# Side-chain changes in a minibinder against a Novosphingobium protein

The target is a putative transcriptional regulator from an unclassified Novosphingobium. Its site is almost entirely helical, with aliphatic and aromatic side chains flanked by charged ones.

Target sequence: MGTYDQNMERHSNRHLMVGVTLRGLQLLTRELGLDLFSQPALEMLFHLYAKPDGPPCSLTGLTSVSSTSERNSQRIVHRMVKEAMVRTGPDDCDGRRTIVDLTDRGRQAIDRFLDDWATSAEVLALLDRNSTSRR

The binder has 79 residues and meets the site with helices 1 and 3.

Starting sequence: SDRKKIIKKLLYILYNMIKALVIYFDVEDNEEIQKLLKKLEKLADDGEDEDDAEEFLILFVQALVEVIEYDQEKQRRKR

This is the structural model for those sequences.
Amino acid sequence: MGTYDQNMERHSNRHLMVGVTLRGLQLLTRELGLDLFSQPALEMLFHLYAKPDGPPCSLTGLTSVSSTSERNSQRIVHRMVKEAMVRTGPDDCDGRRTIVDLTDRGRQAIDRFLDDWATSAEVLALLDRNSTSRR
Amino acid sequence: SDRKKIIKKLLYILYNMIKALVIYFDVEDNEEIQKLLKKLEKLADDGEDEDDAEEFLILFVQALVEVIEYDQEKQRRKR
């Protein structure tokens, strides 16, 4: 029961995880487009998404979470503004600082991705195999 | 190597996806989910080889199941 059962579970979950992953990437690409589908863009977008009630995020603070250069991160932010996913504006307390926020469109795009992914046939199949009730 | 870099990029994308799902379903208060997220973050940051990537995927499945089942349980209680 031990090693054989563990190997069967690993093989089955790998196939299901490939499906879950590919569906998730497909849904993200649908919402963001290929130009914004990159690790730095996702890091910055999800950083903004995770802090809806937090303090305003500065441009420098946002680009600092990115895995690419400051210059490339700023190019990506400008692209996100052009695509209406984020907006920029001056800090109310210091007009020389730039604040970056998700737009309603940007937040809704991420919400749609998450809802469609969590309810996808691929995720449901994974849950059915791996339910804590086992039935 | 180039394979290692590609794998790390994918693991980071998956980590960000599950972290966003935790926020979307408002299940940050679950201690088991937080424990799984910390393990996933460490593997995405520090992982060196295919064994680390395999461990990441195992824990990712566990996290996905926990997140969605806990959200379903919370929705039943709100009725």

All structures and effects on binding described here come from computation, not experiment. Each design is made from and compared with the template, the best design so far, which is initially the starting sequence. Changes carry forward only when a design becomes the template.

## The nonpolar faces of helices 1 and 3

Design 1 combines M17D with F25M and scores far below the template. Binder Met17 normally lies among target Gly24, Leu28, Phe113 and Trp117, while binder Phe25 touches target Ala118. The variant cannot be placed reliably. Burying a carboxylate in that nonpolar pocket is a plausible cause, although F25M may contribute.

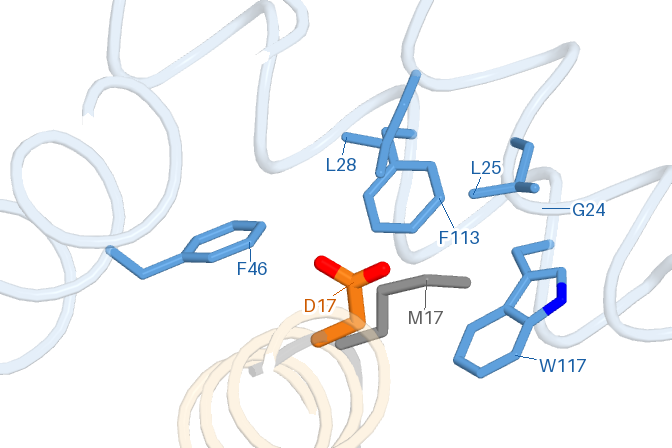
M17D is overlaid on the template pose near target Leu28, Phe113 and Trp117, with the old side chain gray, the new one orange and target residues blue. In every panel, a dashed line is a polar contact in that particular model; only those that persist from model to model count as bonds in the text.

With L21M and L57A, design 2 has lower predicted affinity. Binder residue 21 trades target Leu114 for Trp117 and Ala118, and binder Ala57 rests against target Met17, which the leucine only grazed. These contacts do not clearly explain the decline.

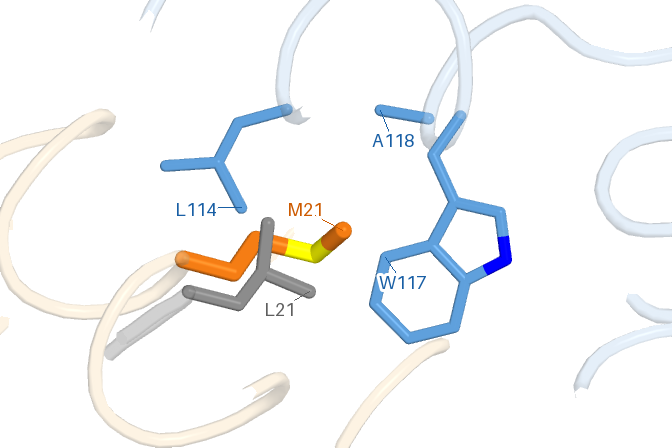
L21M is shown with target Leu114, Trp117 and Ala118.

Design 3, carrying L14A and I68D, is much less likely to bind, by the model. In the template, binder Leu14 meets target Thr21, and binder Ile68 lies against target Ala118 and Leu127. No dependable complex emerges, perhaps because one change removes nonpolar surface and the other puts charge beside it.

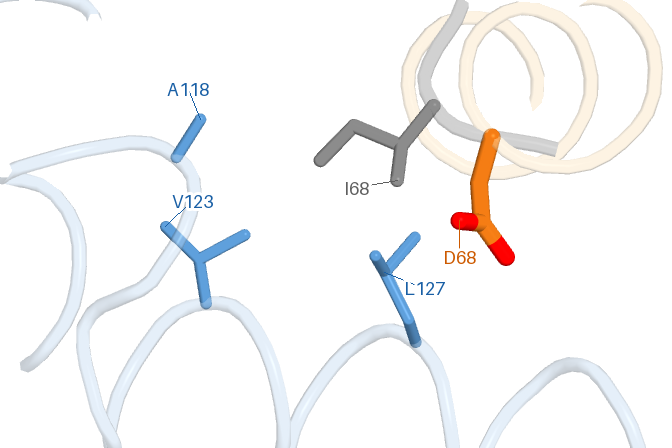
I68D is shown with target Ala118, Val123 and Leu127.

In design 4, M17V and E54Q are expected to reduce affinity sharply. The binder's position becomes uncertain. Valine probably cannot follow methionine toward target Phe113 and Trp117, and neutral glutamine cannot keep the salt bridge from binder Glu54 to target Arg14. Either loss could be responsible.

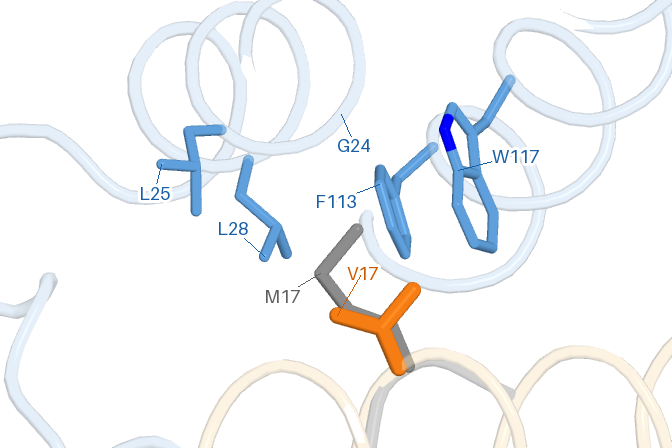
M17V is overlaid on the template pose near target Leu28, Phe113 and Trp117.

## Helix 3 and the target's C-terminal region

Design 5 pairs L14A with E69L and is predicted to destabilize the complex greatly. Binder Leu14 is again shortened beside target Thr21, and leucine lacks the carboxylate with which binder Glu69 hydrogen-bonds to target Ser131 and Thr132. Neither design containing L14A docks convincingly, which casts suspicion on that change without isolating it.

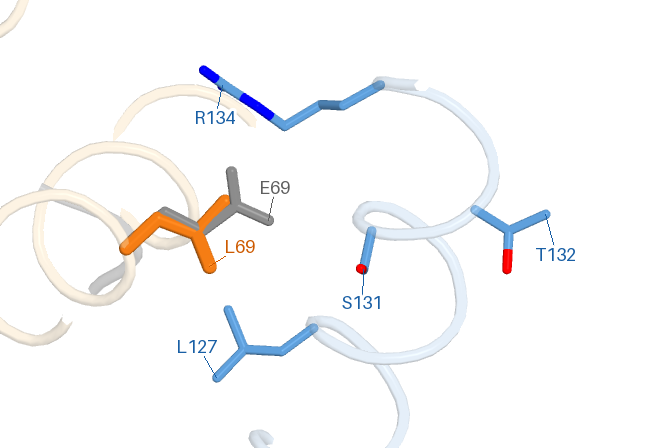
E69L is shown with target Ser131, Thr132 and Arg134.

Design 6 introduces I23M and V65F, and its predicted affinity is far lower. In the template, binder Ile23 contacts target Tyr49 and Ala50, and binder Val65 contacts target Leu127 and Asn130. The new contacts are unresolved, but a phenyl ring may be too large for the valine's place.

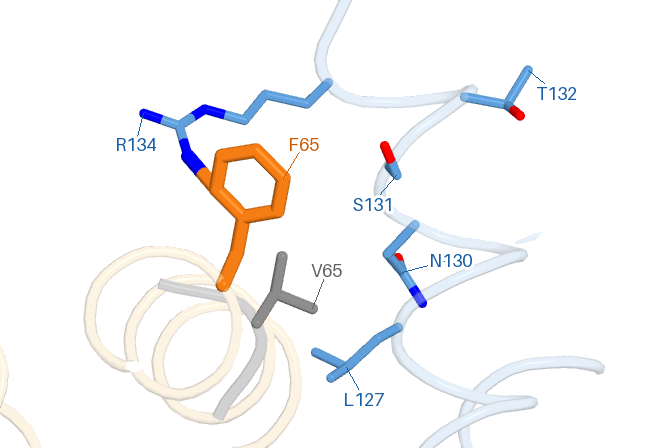
V65F is shown with target Leu127, Asn130 and Ser131.

V65H alone, in design 7, scores far below the template. Replacing the valine beside target Leu127 and Asn130 is thus enough to leave the binder without a credible placement. Histidine and phenylalanine both carry rings, suggesting that this position prefers a compact side chain.

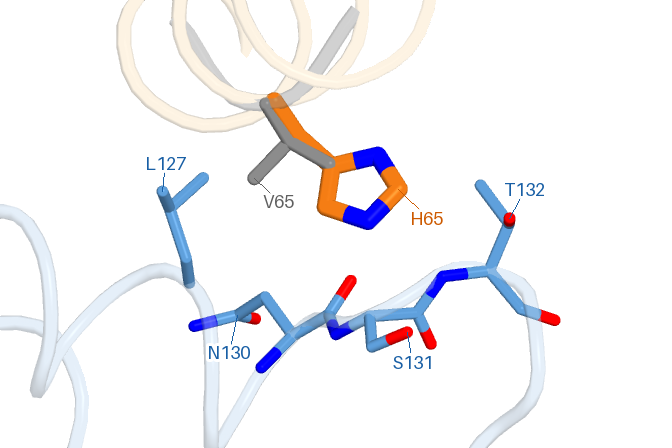
V65H is overlaid on the template pose near target Leu127 and Asn130.

Design 8 carries V61N, is expected to enhance affinity, and becomes the template. Binder Asn61 keeps the valine's contacts with target Met17 and Leu126 but leaves Asn130. Binder Ile58 replaces Phe60 against target Met17, binder Ile13 gains target Gln39, and binder Leu64 gains target Trp117, while binder Glu69 loses a hydrogen bond to target Thr132. The benefit may come from this wider resettling, since the asparagine itself gains no partner.

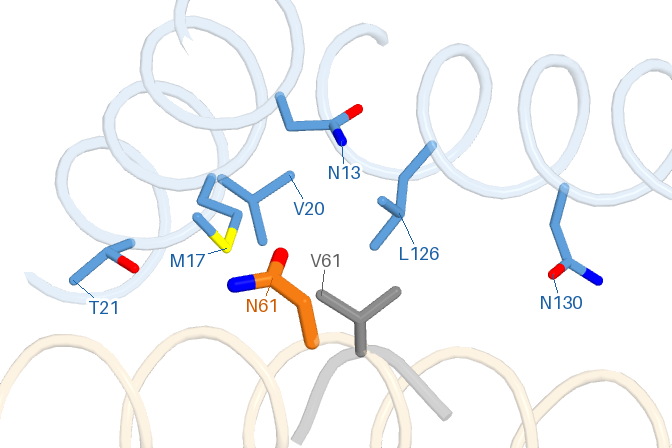
V61N is shown with target Met17, Leu126 and Asn130.

## Around target Phe46 and Tyr49

N16L and Y24F together give design 9 a higher predicted affinity, and both carry forward. Where binder Asn16 touched only target Phe46, leucine also reaches Leu42 and Glu43. Binder Phe24 stays against target Asp111, Leu114 and Asp115, giving up the tyrosine's hydrogen bond to Asp115. Binder Tyr12 also gains target Glu43, and binder Glu69 forms a salt bridge with target Arg134. Broader nonpolar packing by the leucine is a reasonable explanation, but neither change is tested alone.

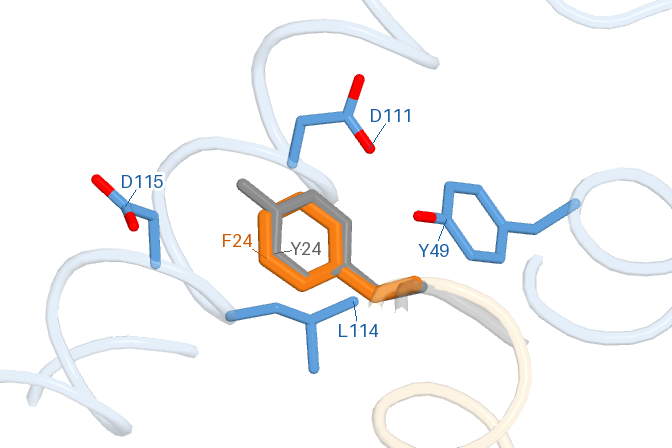
Y24F is shown with target Asp111, Leu114 and Asp115.

Design 10, with I23V and L64G, is far less likely to bind, by the model, and has no well-defined bound arrangement. Valine shortens the side chain facing target Tyr49 and Ala50. Glycine removes the one touching target Trp117 and may also loosen binder helix 3.

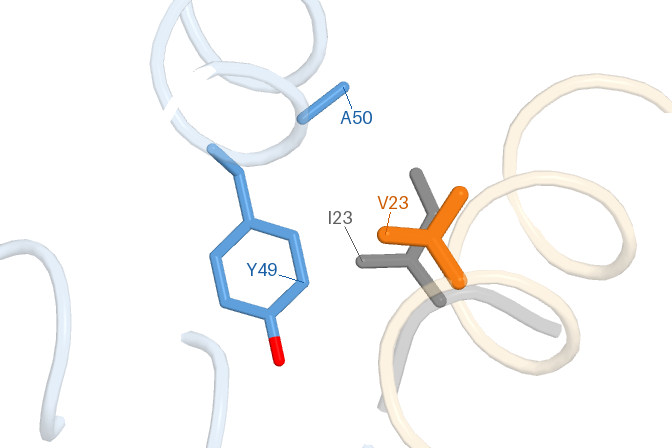
I23V is overlaid on the template pose near target Tyr49 and Ala50.

The changes in design 11, L16Y and E54Q, are predicted to destabilize the complex severely. Its geometry is unreliable, but tyrosine may crowd target Leu42, Glu43 and Phe46, where leucine fits. As in design 4, the lost charge at binder position 54 cannot be judged separately.

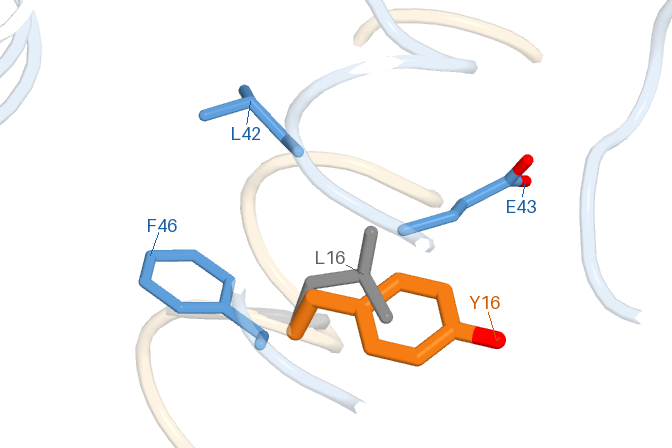
L16Y is shown with target Leu42, Glu43 and Phe46.

A20K and E66F put design 12 far below the template in score. Before the changes, binder Ala20 nestles against target Phe46, Tyr49 and Leu114, and binder Glu66 forms a salt bridge with target Arg134. Afterward, no trustworthy fit is found. A long, charged lysine probably suits that recess poorly, and phenylalanine cannot preserve the ion pair.

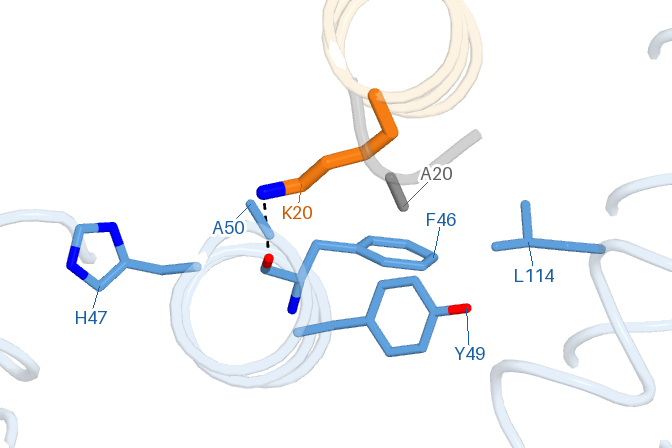
A20K is shown with target Phe46, Tyr49 and Leu114.

## Around target Leu25, Gln39 and Trp117

For design 13, which contains I13P and M17L, predicted affinity is much lower. In the template, binder Ile13 contacts target Phe37, Gln39 and Leu42, and binder Met17 fills the pocket lined by target Leu25, Leu28, Phe113 and Trp117. The variant's binding mode is unclear. Proline may distort helix 1, and branched leucine may fit less well than flexible methionine.

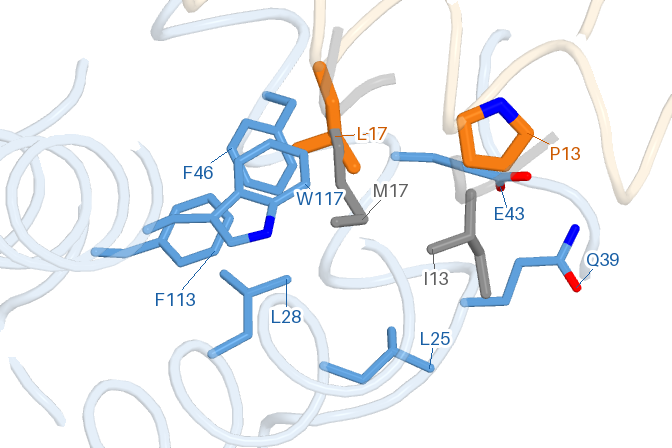
M17L and I13P are shown with target Leu25, Gln39, Phe113 and Trp117.

Design 14 combines L10A with F24W and is expected to reduce affinity greatly. The model cannot position it with confidence. Alanine likely withdraws from target Leu25, which binder Leu10 covers, while tryptophan may overfill the space beside target Asp111, Leu114 and Asp115.

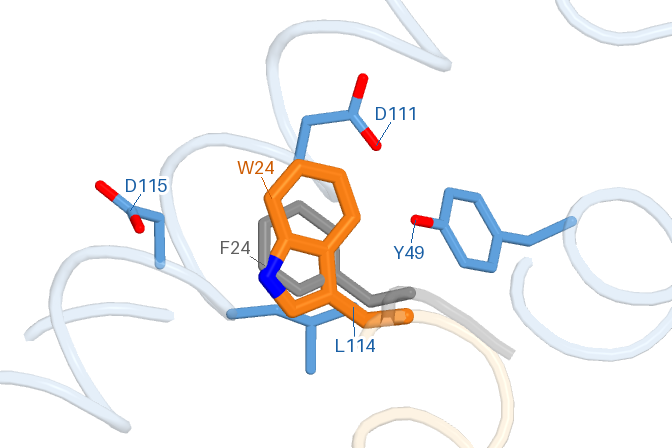
F24W is shown with target Asp111, Leu114 and Asp115.

I13A and L14F make design 15 much less likely to bind, by the model. Its contacts cannot be assigned, but alanine could leave a gap at target Phe37 and Leu42, and phenylalanine could crowd target Thr21 and Leu25, the partners of binder Leu14.

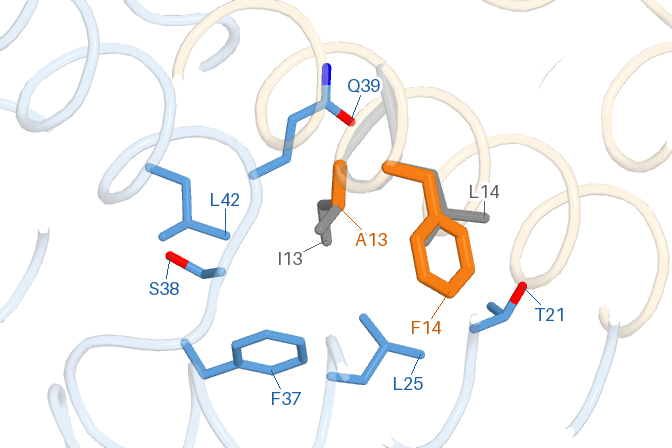
I13A and L14F are overlaid on the template pose near target Thr21, Leu25, Phe37 and Leu42.

Design 16 has the single change I13F and scores far below the template. It finds no convincing orientation, so nonpolar character alone appears insufficient. The space between target Phe37, Gln39 and Leu42 probably favors the size and shape of isoleucine, consistent with the proline and alanine designs.

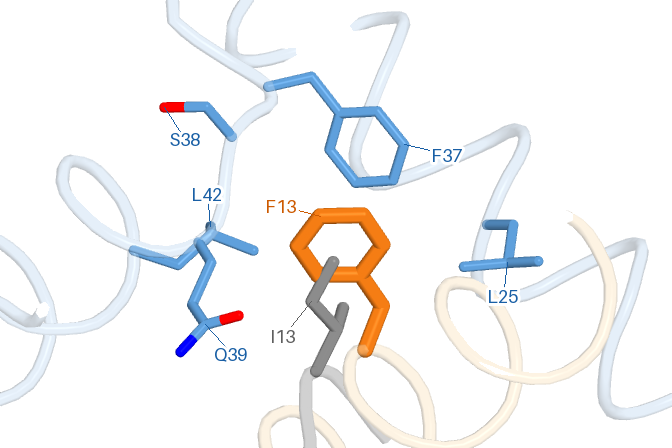
I13F is shown with target Phe37, Gln39 and Leu42.

Design 17 introduces Y12N and L64I, is predicted to stabilize the complex, and becomes the template. Binder Asn12 retains target Gln39 but loses Glu43, while binder Ile64 keeps target Trp117 and adds Val123. Binder Ala20 no longer touches target Tyr49. The added aliphatic contact may outweigh these losses, although the two changes are not separated.

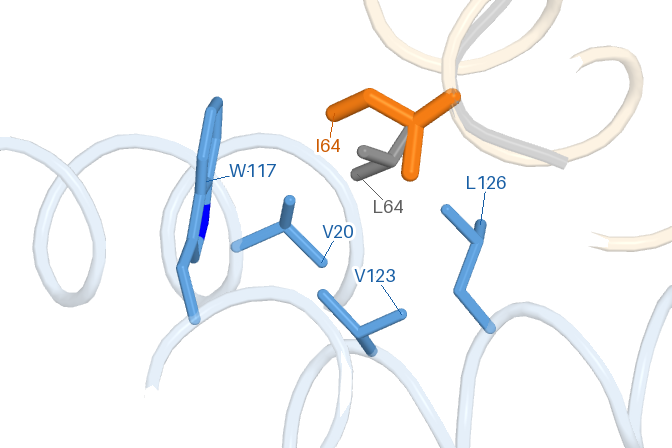
L64I is shown with target Val20, Trp117, Val123 and Leu126.

With K9T, design 18 has far lower predicted affinity. Binder Lys9 only brushes target Gln39, and the variant yields no reliable complex, so contacts do not explain the result. Threonine's weaker helix propensity and the lost charge are both possible causes.

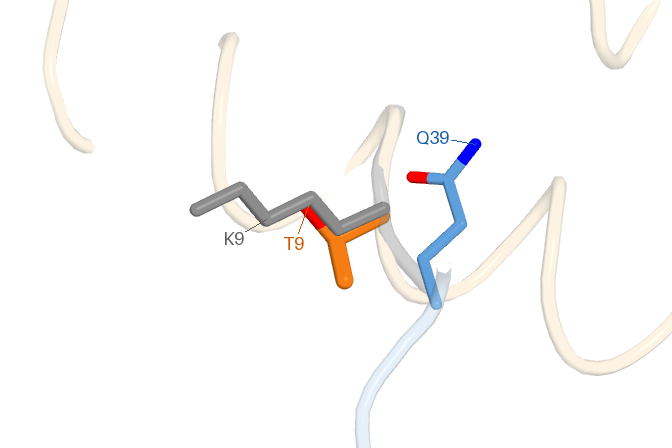
K9T is overlaid on the template pose near target Gln39.

## The whole interface

The best design overall is design 17, which carries Y12N, N16L, Y24F, V61N and L64I. It scores far above the starting design, and its interface is predicted with confidence.

Final sequence: SDRKKIIKKLLNILYLMIKALVIFFDVEDNEEIQKLLKKLEKLADDGEDEDDAEEFLILFNQAIVEVIEYDQEKQRRKR

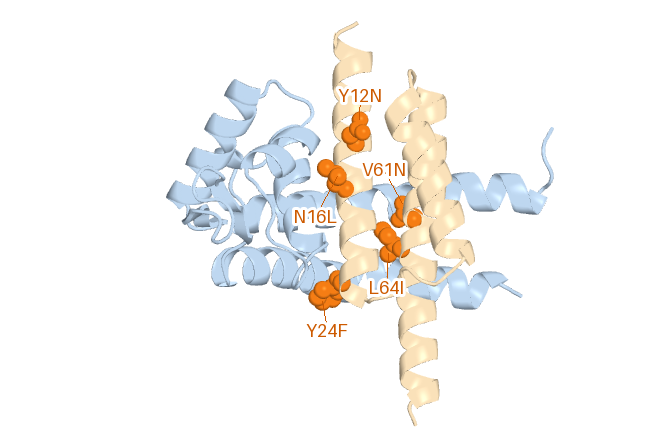
The final complex shows the target in pale blue and the binder in pale orange, with side chains that differ from the start as orange spheres.

The predictions favor a closely fitted nonpolar face on binder helix 1. Leu10, Ile13 and Leu14 supply medium-sized aliphatic groups around target Leu25 and Phe37, and binder Met17 extends an unbranched chain toward target Phe113 and Trp117. Binder Leu16 and the small Ala20 cover target Phe46, while binder Ile23 and Phe24 meet target Tyr49 and Leu114, respectively.

On binder helix 3, they favor asparagine over valine at position 61, with aliphatic Ile64, Val65 and Ile68 along the target surface from Trp117 to Asn130. Acidic side chains complement the basic edges, with binder Glu54 facing target Arg10 and Arg14, and binder Glu69 facing target Arg134.

The clearest changes to avoid are I13F, V65H and K9T, each of which sharply lowers predicted affinity by itself. Paired changes argue, less directly, against putting charge into nonpolar pockets, trimming contact residues to alanine, adding larger rings at positions 14, 16 or 24, and placing proline or glycine in the binding helices.